Engineer: The surface this binder covers on its target, a bacterial M67 family peptidase, takes in a helix bearing charged side chains and neighbouring loops rich in prolines and aromatic rings. The minibinder has 75 residues and meets that surface with two helices.

The target sequence is: MLRMTRELYDELTAHARTAYPRECCGVLVGTASEVKVVERVVRTENRNTERAGDRYEISPADLNRIDKEARAEGLDVLGFYHSHPDHADRPSRFDRERGQPWYSYLIVSVRGGRVESARSWCFEEPDEPFAEEALEIA

The starting binder is: NSEEIEEKLKEEFREEVKRLMDRHRKFMKPLEKIKGDDPYDEELRAFYKKRLDDIADEFEELMEEYEEKMRELRQ

Analyst: The structures and binding effects discussed here all come from computation, and none is an experimental observation. Each candidate makes one replacement in the binder and is compared with the running best, initially the starting design.

Engineer: What happens with leucine in place of Lys29? The lysine, on the first helix, touches the target's Pro101 and Pro126, hydrogen-bonds to the Glu124 backbone and forms a salt bridge with Glu125.

Analyst: It ranks worse. No reliable bound arrangement emerges, so the leucine's contacts are unknown. Leucine cannot supply a charge or a side-chain hydrogen bond, which this acidic loop probably favors.

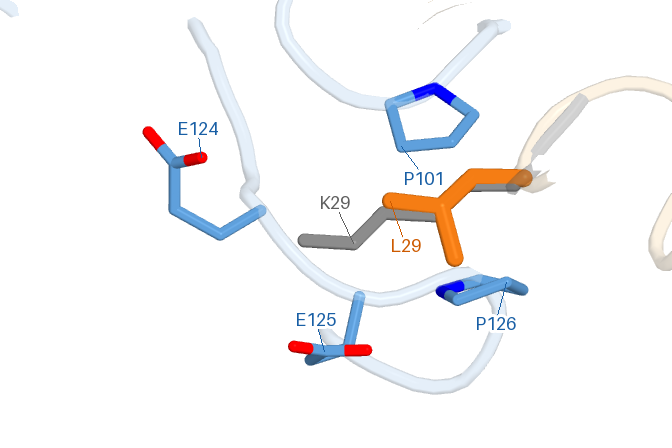
Leucine in place of Lys29 near the target's Pro101, Glu124, Glu125 and Pro126, with the old side chain gray, the new one orange and target residues blue. Throughout, dashed lines are the polar contacts of just the one model drawn; the description keeps to bonds found in a majority of the models.

Engineer: And alanine in place of Glu32, which rests against the target's Pro126?

Analyst: That candidate is predicted to bind far worse, and its position on the target is uncertain. Alanine may be too short to cover the proline ring.

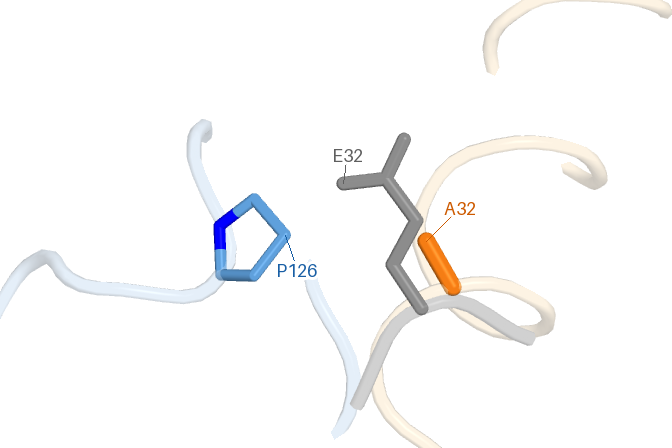
Alanine in place of Glu32, beside the target's Pro126.

Engineer: The binder's Lys33 hydrogen-bonds to the target backbone at Arg96 and Gly99, and lies against Gly99, Phe123 and Pro126. How does methionine in place of Lys33 fare?

Analyst: It ranks far worse, with no dependable model of the complex. Methionine has a similar reach but lacks the amino group that donates hydrogen bonds to backbone oxygens, a likely cause of the drop.

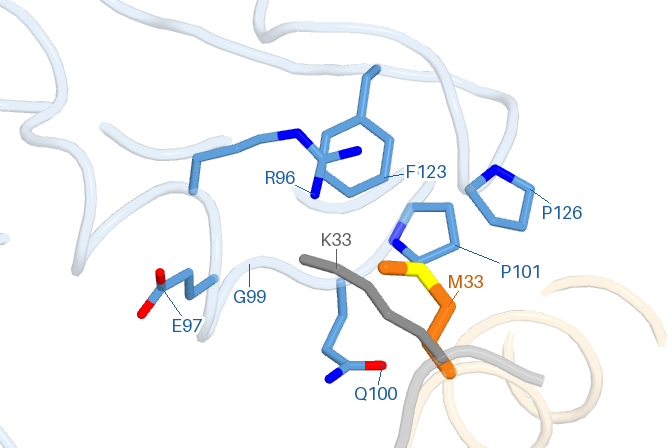
Methionine in place of Lys33, with the target's Arg96, Gly99, Phe123 and Pro126.

Engineer: What about valine in place of Glu32, at that contact with the target's Pro126?

Analyst: It ranks about the same, so the starting design remains the running best. Valine still touches Pro126, although the binder's Pro30 loses contact with the target's Pro101. Taken with the alanine result, this suggests that position 32 needs some bulk more than it needs a charge.

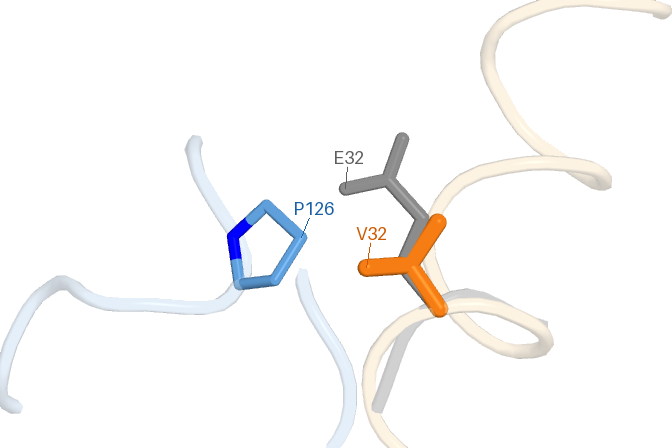
Valine in place of Glu32, beside the target's Pro126.

Engineer: Consider phenylalanine in place of Lys26. The lysine pairs with the target's Asp76, hydrogen-bonds to the Val77 backbone and leans on Trp102 and Tyr103.

Analyst: Predicted binding is worse, and the binder cannot be placed with confidence. A ring might suit those aromatic neighbours, but it offers nothing to the aspartate or the backbone, which may explain the loss.

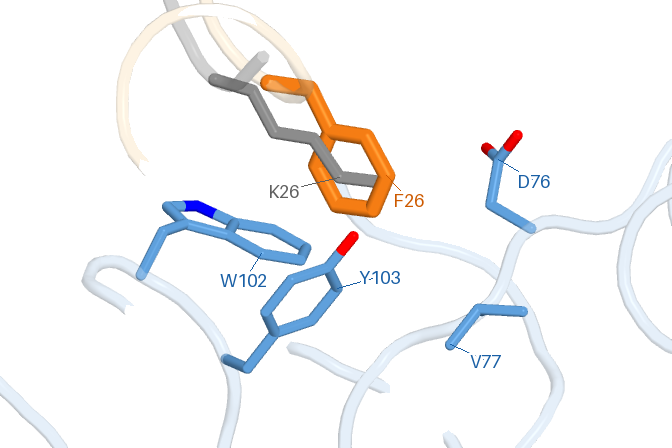
Phenylalanine in place of Lys26, among the target's Asp76, Val77, Trp102 and Tyr103.

Engineer: What does lysine in place of Arg23 do? That arginine sits near another positive charge, the target's Arg71.

Analyst: This ranks better and becomes the running best. Lys23 makes no lasting contact with the target, so relief of repulsion is a plausible reason. Elsewhere, the binder's Asp41 gains a salt bridge to the target's Arg98, while its Lys26 and Glu58 lose theirs to the target's Asp76 and Arg71, respectively. The effect may therefore extend beyond position 23.

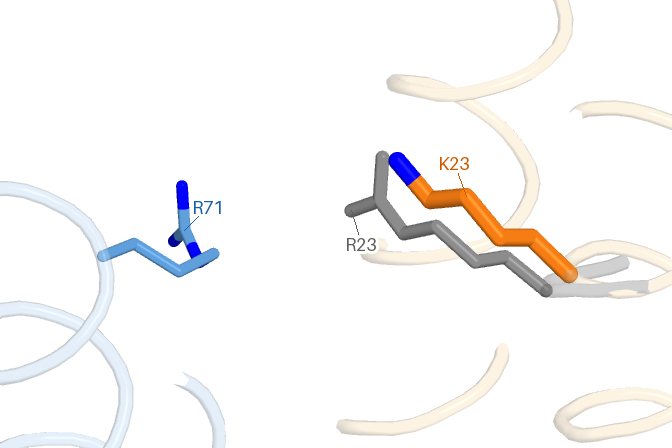
Lysine in place of Arg23, shown with the target's Arg71.

Engineer: With Lys23 carried forward, the binder's Lys26 touches only the target's Trp102. How about arginine in place of Lys26?

Analyst: The candidate is predicted to bind better, and the replacement is kept. Arg26 holds the Trp102 contact and restores the salt bridge to the target's Asp76. Its longer side chain and flat, charged tip probably help it reach the acid while lying against the ring, a combination phenylalanine cannot offer.

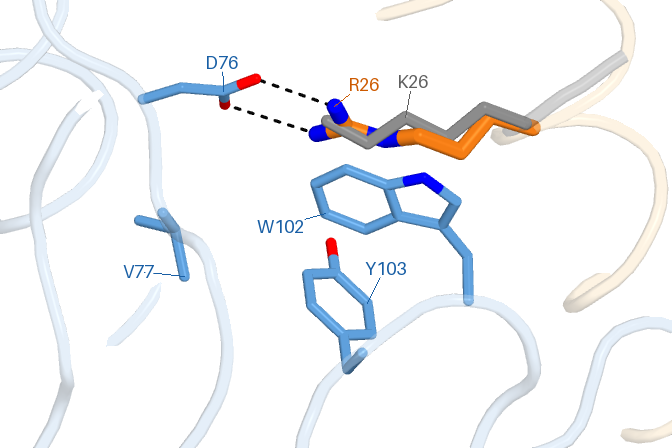
Arginine in place of Lys26, among the target's Asp76, Val77, Trp102 and Tyr103.

Engineer: The binder's Pro30 sits against the target's Pro101. What comes of valine in place of Pro30?

Analyst: It ranks better, so Val30 joins Lys23 and Arg26 in the running best. Valine touches the target's Gln100 as well as Pro101. The binder's Lys29 settles against the target's Glu125, giving up Pro101 and the Glu124 backbone, while its Lys33 trades the target's Phe123 for Pro101. The broader contact at position 30 may help, as may removing a proline, which interrupts a helix's backbone hydrogen bonding.

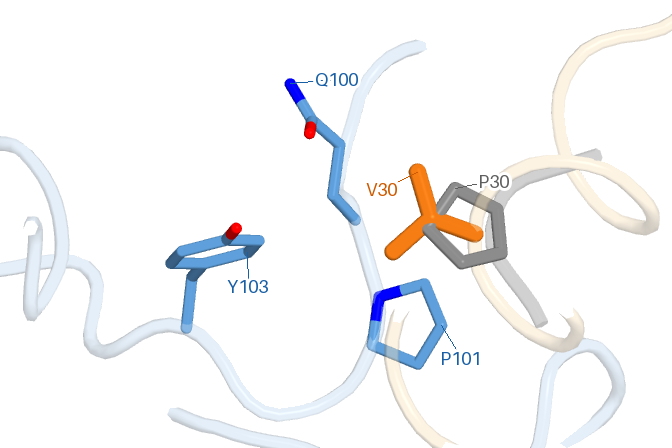
Valine in place of Pro30, near the target's Gln100, Pro101 and Tyr103.

Engineer: On the second helix, what about glutamate in place of Asp54, which only grazes the target's Arg71?

Analyst: The ranking is essentially unchanged, and Asp54 stays. The longer glutamate forms a salt bridge with Arg71. The binder's Leu44 also meets the target's Pro60, and its Tyr48 hydrogen-bonds to the target's Tyr103. These additions bring no clear benefit, perhaps because exposed polar groups are already well served by water.

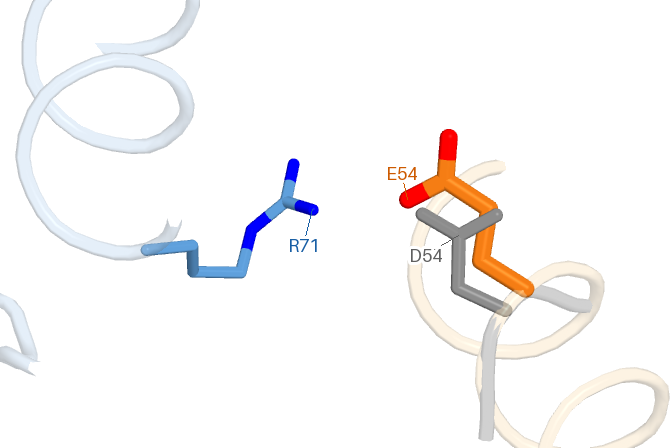
Glutamate in place of Asp54, shown with the target's Arg71.

Engineer: And aspartate in place of Glu58? In the running best, that glutamate has no persistent partner on the target.

Analyst: It ranks about level and is not carried forward. Aspartate finds no partner either, which fits the outcome, though the binder's Val30 picks up a contact with the target's Tyr103.

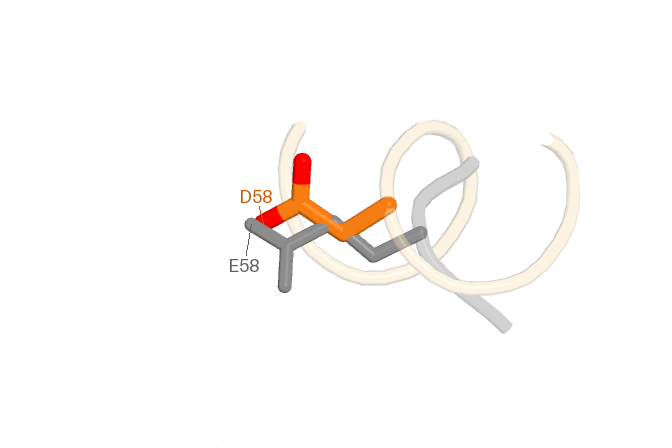
Aspartate in place of Glu58, with no target residue near enough to draw.

Engineer: The binder's Arg51 forms a salt bridge with the target's Asp67, but also lies against the like-charged Arg71. What follows from phenylalanine in place of Arg51?

Analyst: This candidate ranks far worse. The ring touches Asp67 without balancing its charge, and the binder's Phe47 loses contact with that aspartate. The binder's Lys23 and Lys50 also end up near the target's Arg71 and Lys68, respectively, all positively charged. The salt bridge seems to be worth more than any repulsion Arg51 brings.

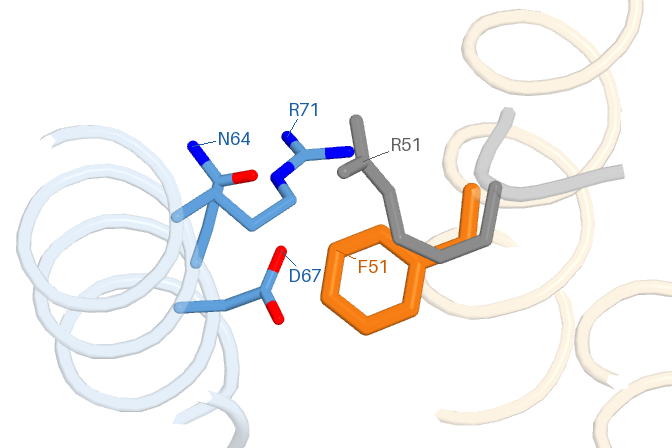
Phenylalanine in place of Arg51, near the target's Asn64, Asp67 and Arg71.

Engineer: How does methionine in place of Lys33 do in the present running best? Here the lysine hydrogen-bonds to the target backbone at Arg96, Glu97 and Gly99, and touches Pro101 and Pro126.

Analyst: It is predicted to bind worse, so lysine stays. Methionine nestles against the target's Pro101, Phe123 and Pro126, without the backbone hydrogen bonds. The target's Asp76 switches from the binder's Arg26 to Lys23, and the binder's Lys29 stops resting on the target's Glu125 and Pro126. The binder's Tyr48 gains a hydrogen bond to the target's Tyr103. Both methionine candidates suggest that nonpolar contact cannot make up for lysine's hold on the backbone.

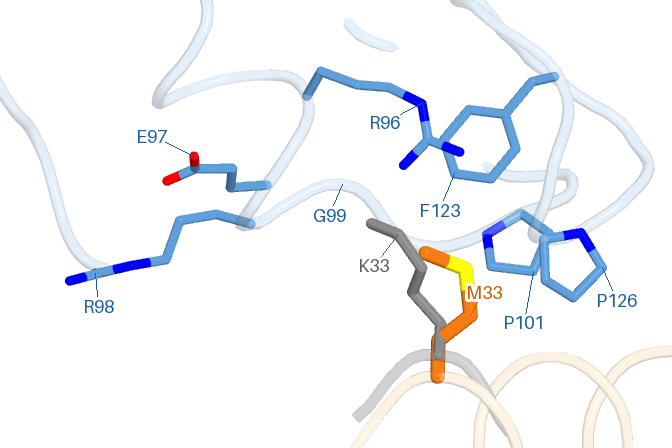
Methionine in place of Lys33, with the target's Arg96, Glu97, Gly99, Pro101, Phe123 and Pro126.

Engineer: What about valine in place of Phe47? The ring lies along the target's helix at Leu63, Asn64 and Asp67.

Analyst: Predicted binding is about the same, and Phe47 is retained. Valine touches the target's Pro60 and Asn64, and the binder's Leu44 also reaches Pro60. That rearranged packing may compensate for the smaller side chain.

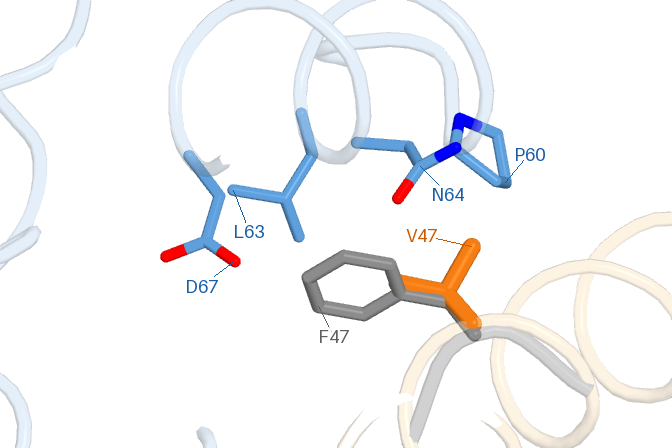
Valine in place of Phe47, facing the target's Pro60, Leu63, Asn64 and Asp67.

Engineer: And glutamine in place of Glu11, which has no stable contact with the target?

Analyst: The ranking hardly moves, so the running best stands. Glutamine does not engage the target either, and the charge here appears to matter little.

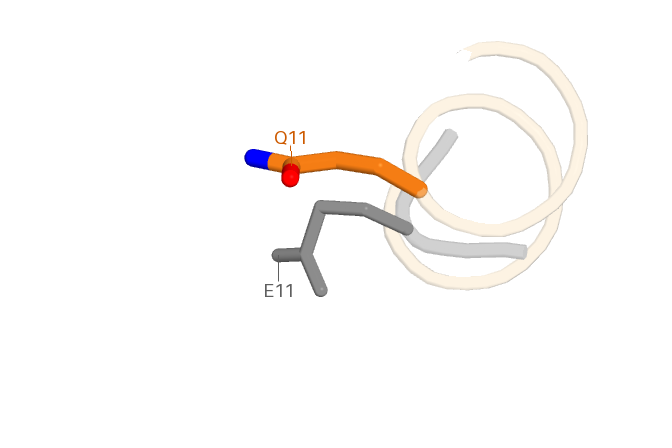
Glutamine in place of Glu11, with no target residue within drawing range.

Engineer: What happens with glutamine in place of Phe47, where the ring covers the target's Leu63, Asn64 and Asp67?

Analyst: It ranks far worse, and no trustworthy pose is available to show its contacts. Since valine is tolerated, losing the ring alone is an unlikely explanation. More probably, this patch needs a nonpolar side chain, and burying an amide costs hydrogen bonds to water.

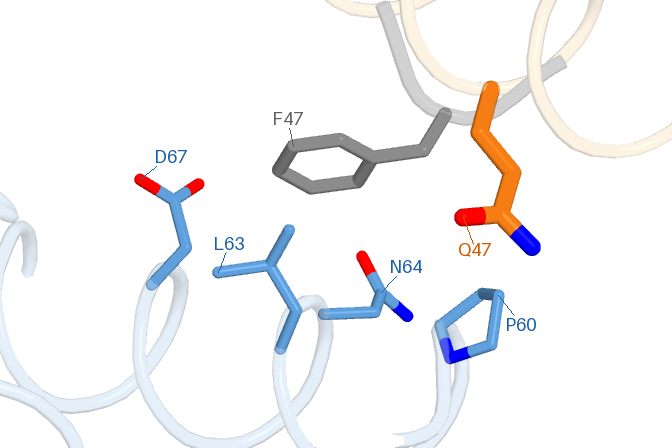
Glutamine in place of Phe47, overlaid on the earlier design's pose, with the target's Pro60, Leu63, Asn64 and Asp67.

Engineer: How about glutamine in place of Lys8? That lysine makes no consistent contact with the target.

Analyst: It ranks on a par with the running best and is not adopted. Glutamine likewise stays clear of the target, probably leaving the interface undisturbed.

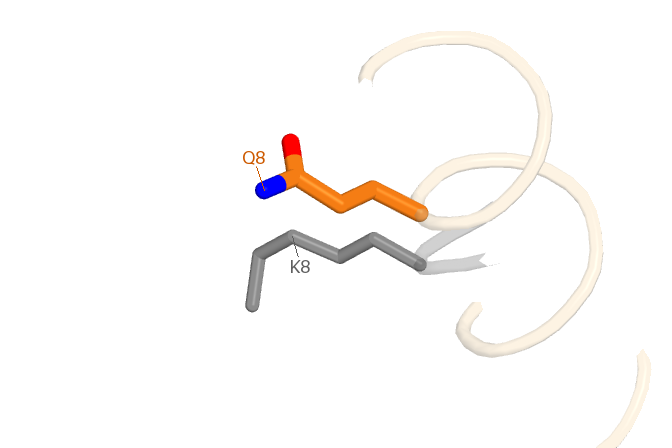
Glutamine in place of Lys8, with no target residue close enough to show.

Engineer: Which design is best overall?

Analyst: The one with lysine in place of Arg23, arginine in place of Lys26 and valine in place of Pro30. It ranks far better than the start, and its interface is predicted with confidence.

Its sequence is: NSEEIEEKLKEEFREEVKRLMDKHRRFMKVLEKIKGDDPYDEELRAFYKKRLDDIADEFEELMEEYEEKMRELRQ

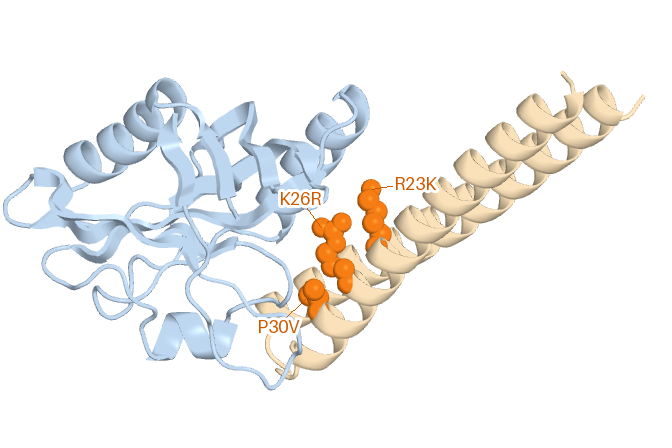
The whole final complex, with the target pale blue, the binder pale orange and the side chains that differ from the start as orange spheres.

Engineer: So what does this target want from a binder?

Analyst: On the first helix, the predictions favor positive side chains with specific partners: arginine at 26 for the target's Asp76, Trp102 and Tyr103, lysine at 29 for its Glu125, and lysine at 33 for its backbone at Arg96, Glu97 and Gly99. They prefer valine to proline at 30, against the target's Gln100 and Pro101, and enough bulk at 32 to cover its Pro126.

On the second helix, they favor a nonpolar residue at 47, either phenylalanine or valine, and arginine at 51 to pair with the target's Asp67. The binder's Tyr40 and Glu43 sit against the target's Pro60, and its Tyr48 meets the target's Gln100 and Tyr103, though no candidate tests those positions.

The predictions disfavor nonpolar replacements at 26, 29, 33 and 51, alanine at 32 and glutamine at 47. At 23, near the target's Arg71, arginine ranks worse than lysine. The conservative replacements at 8, 11, 54 and 58 make little predicted difference.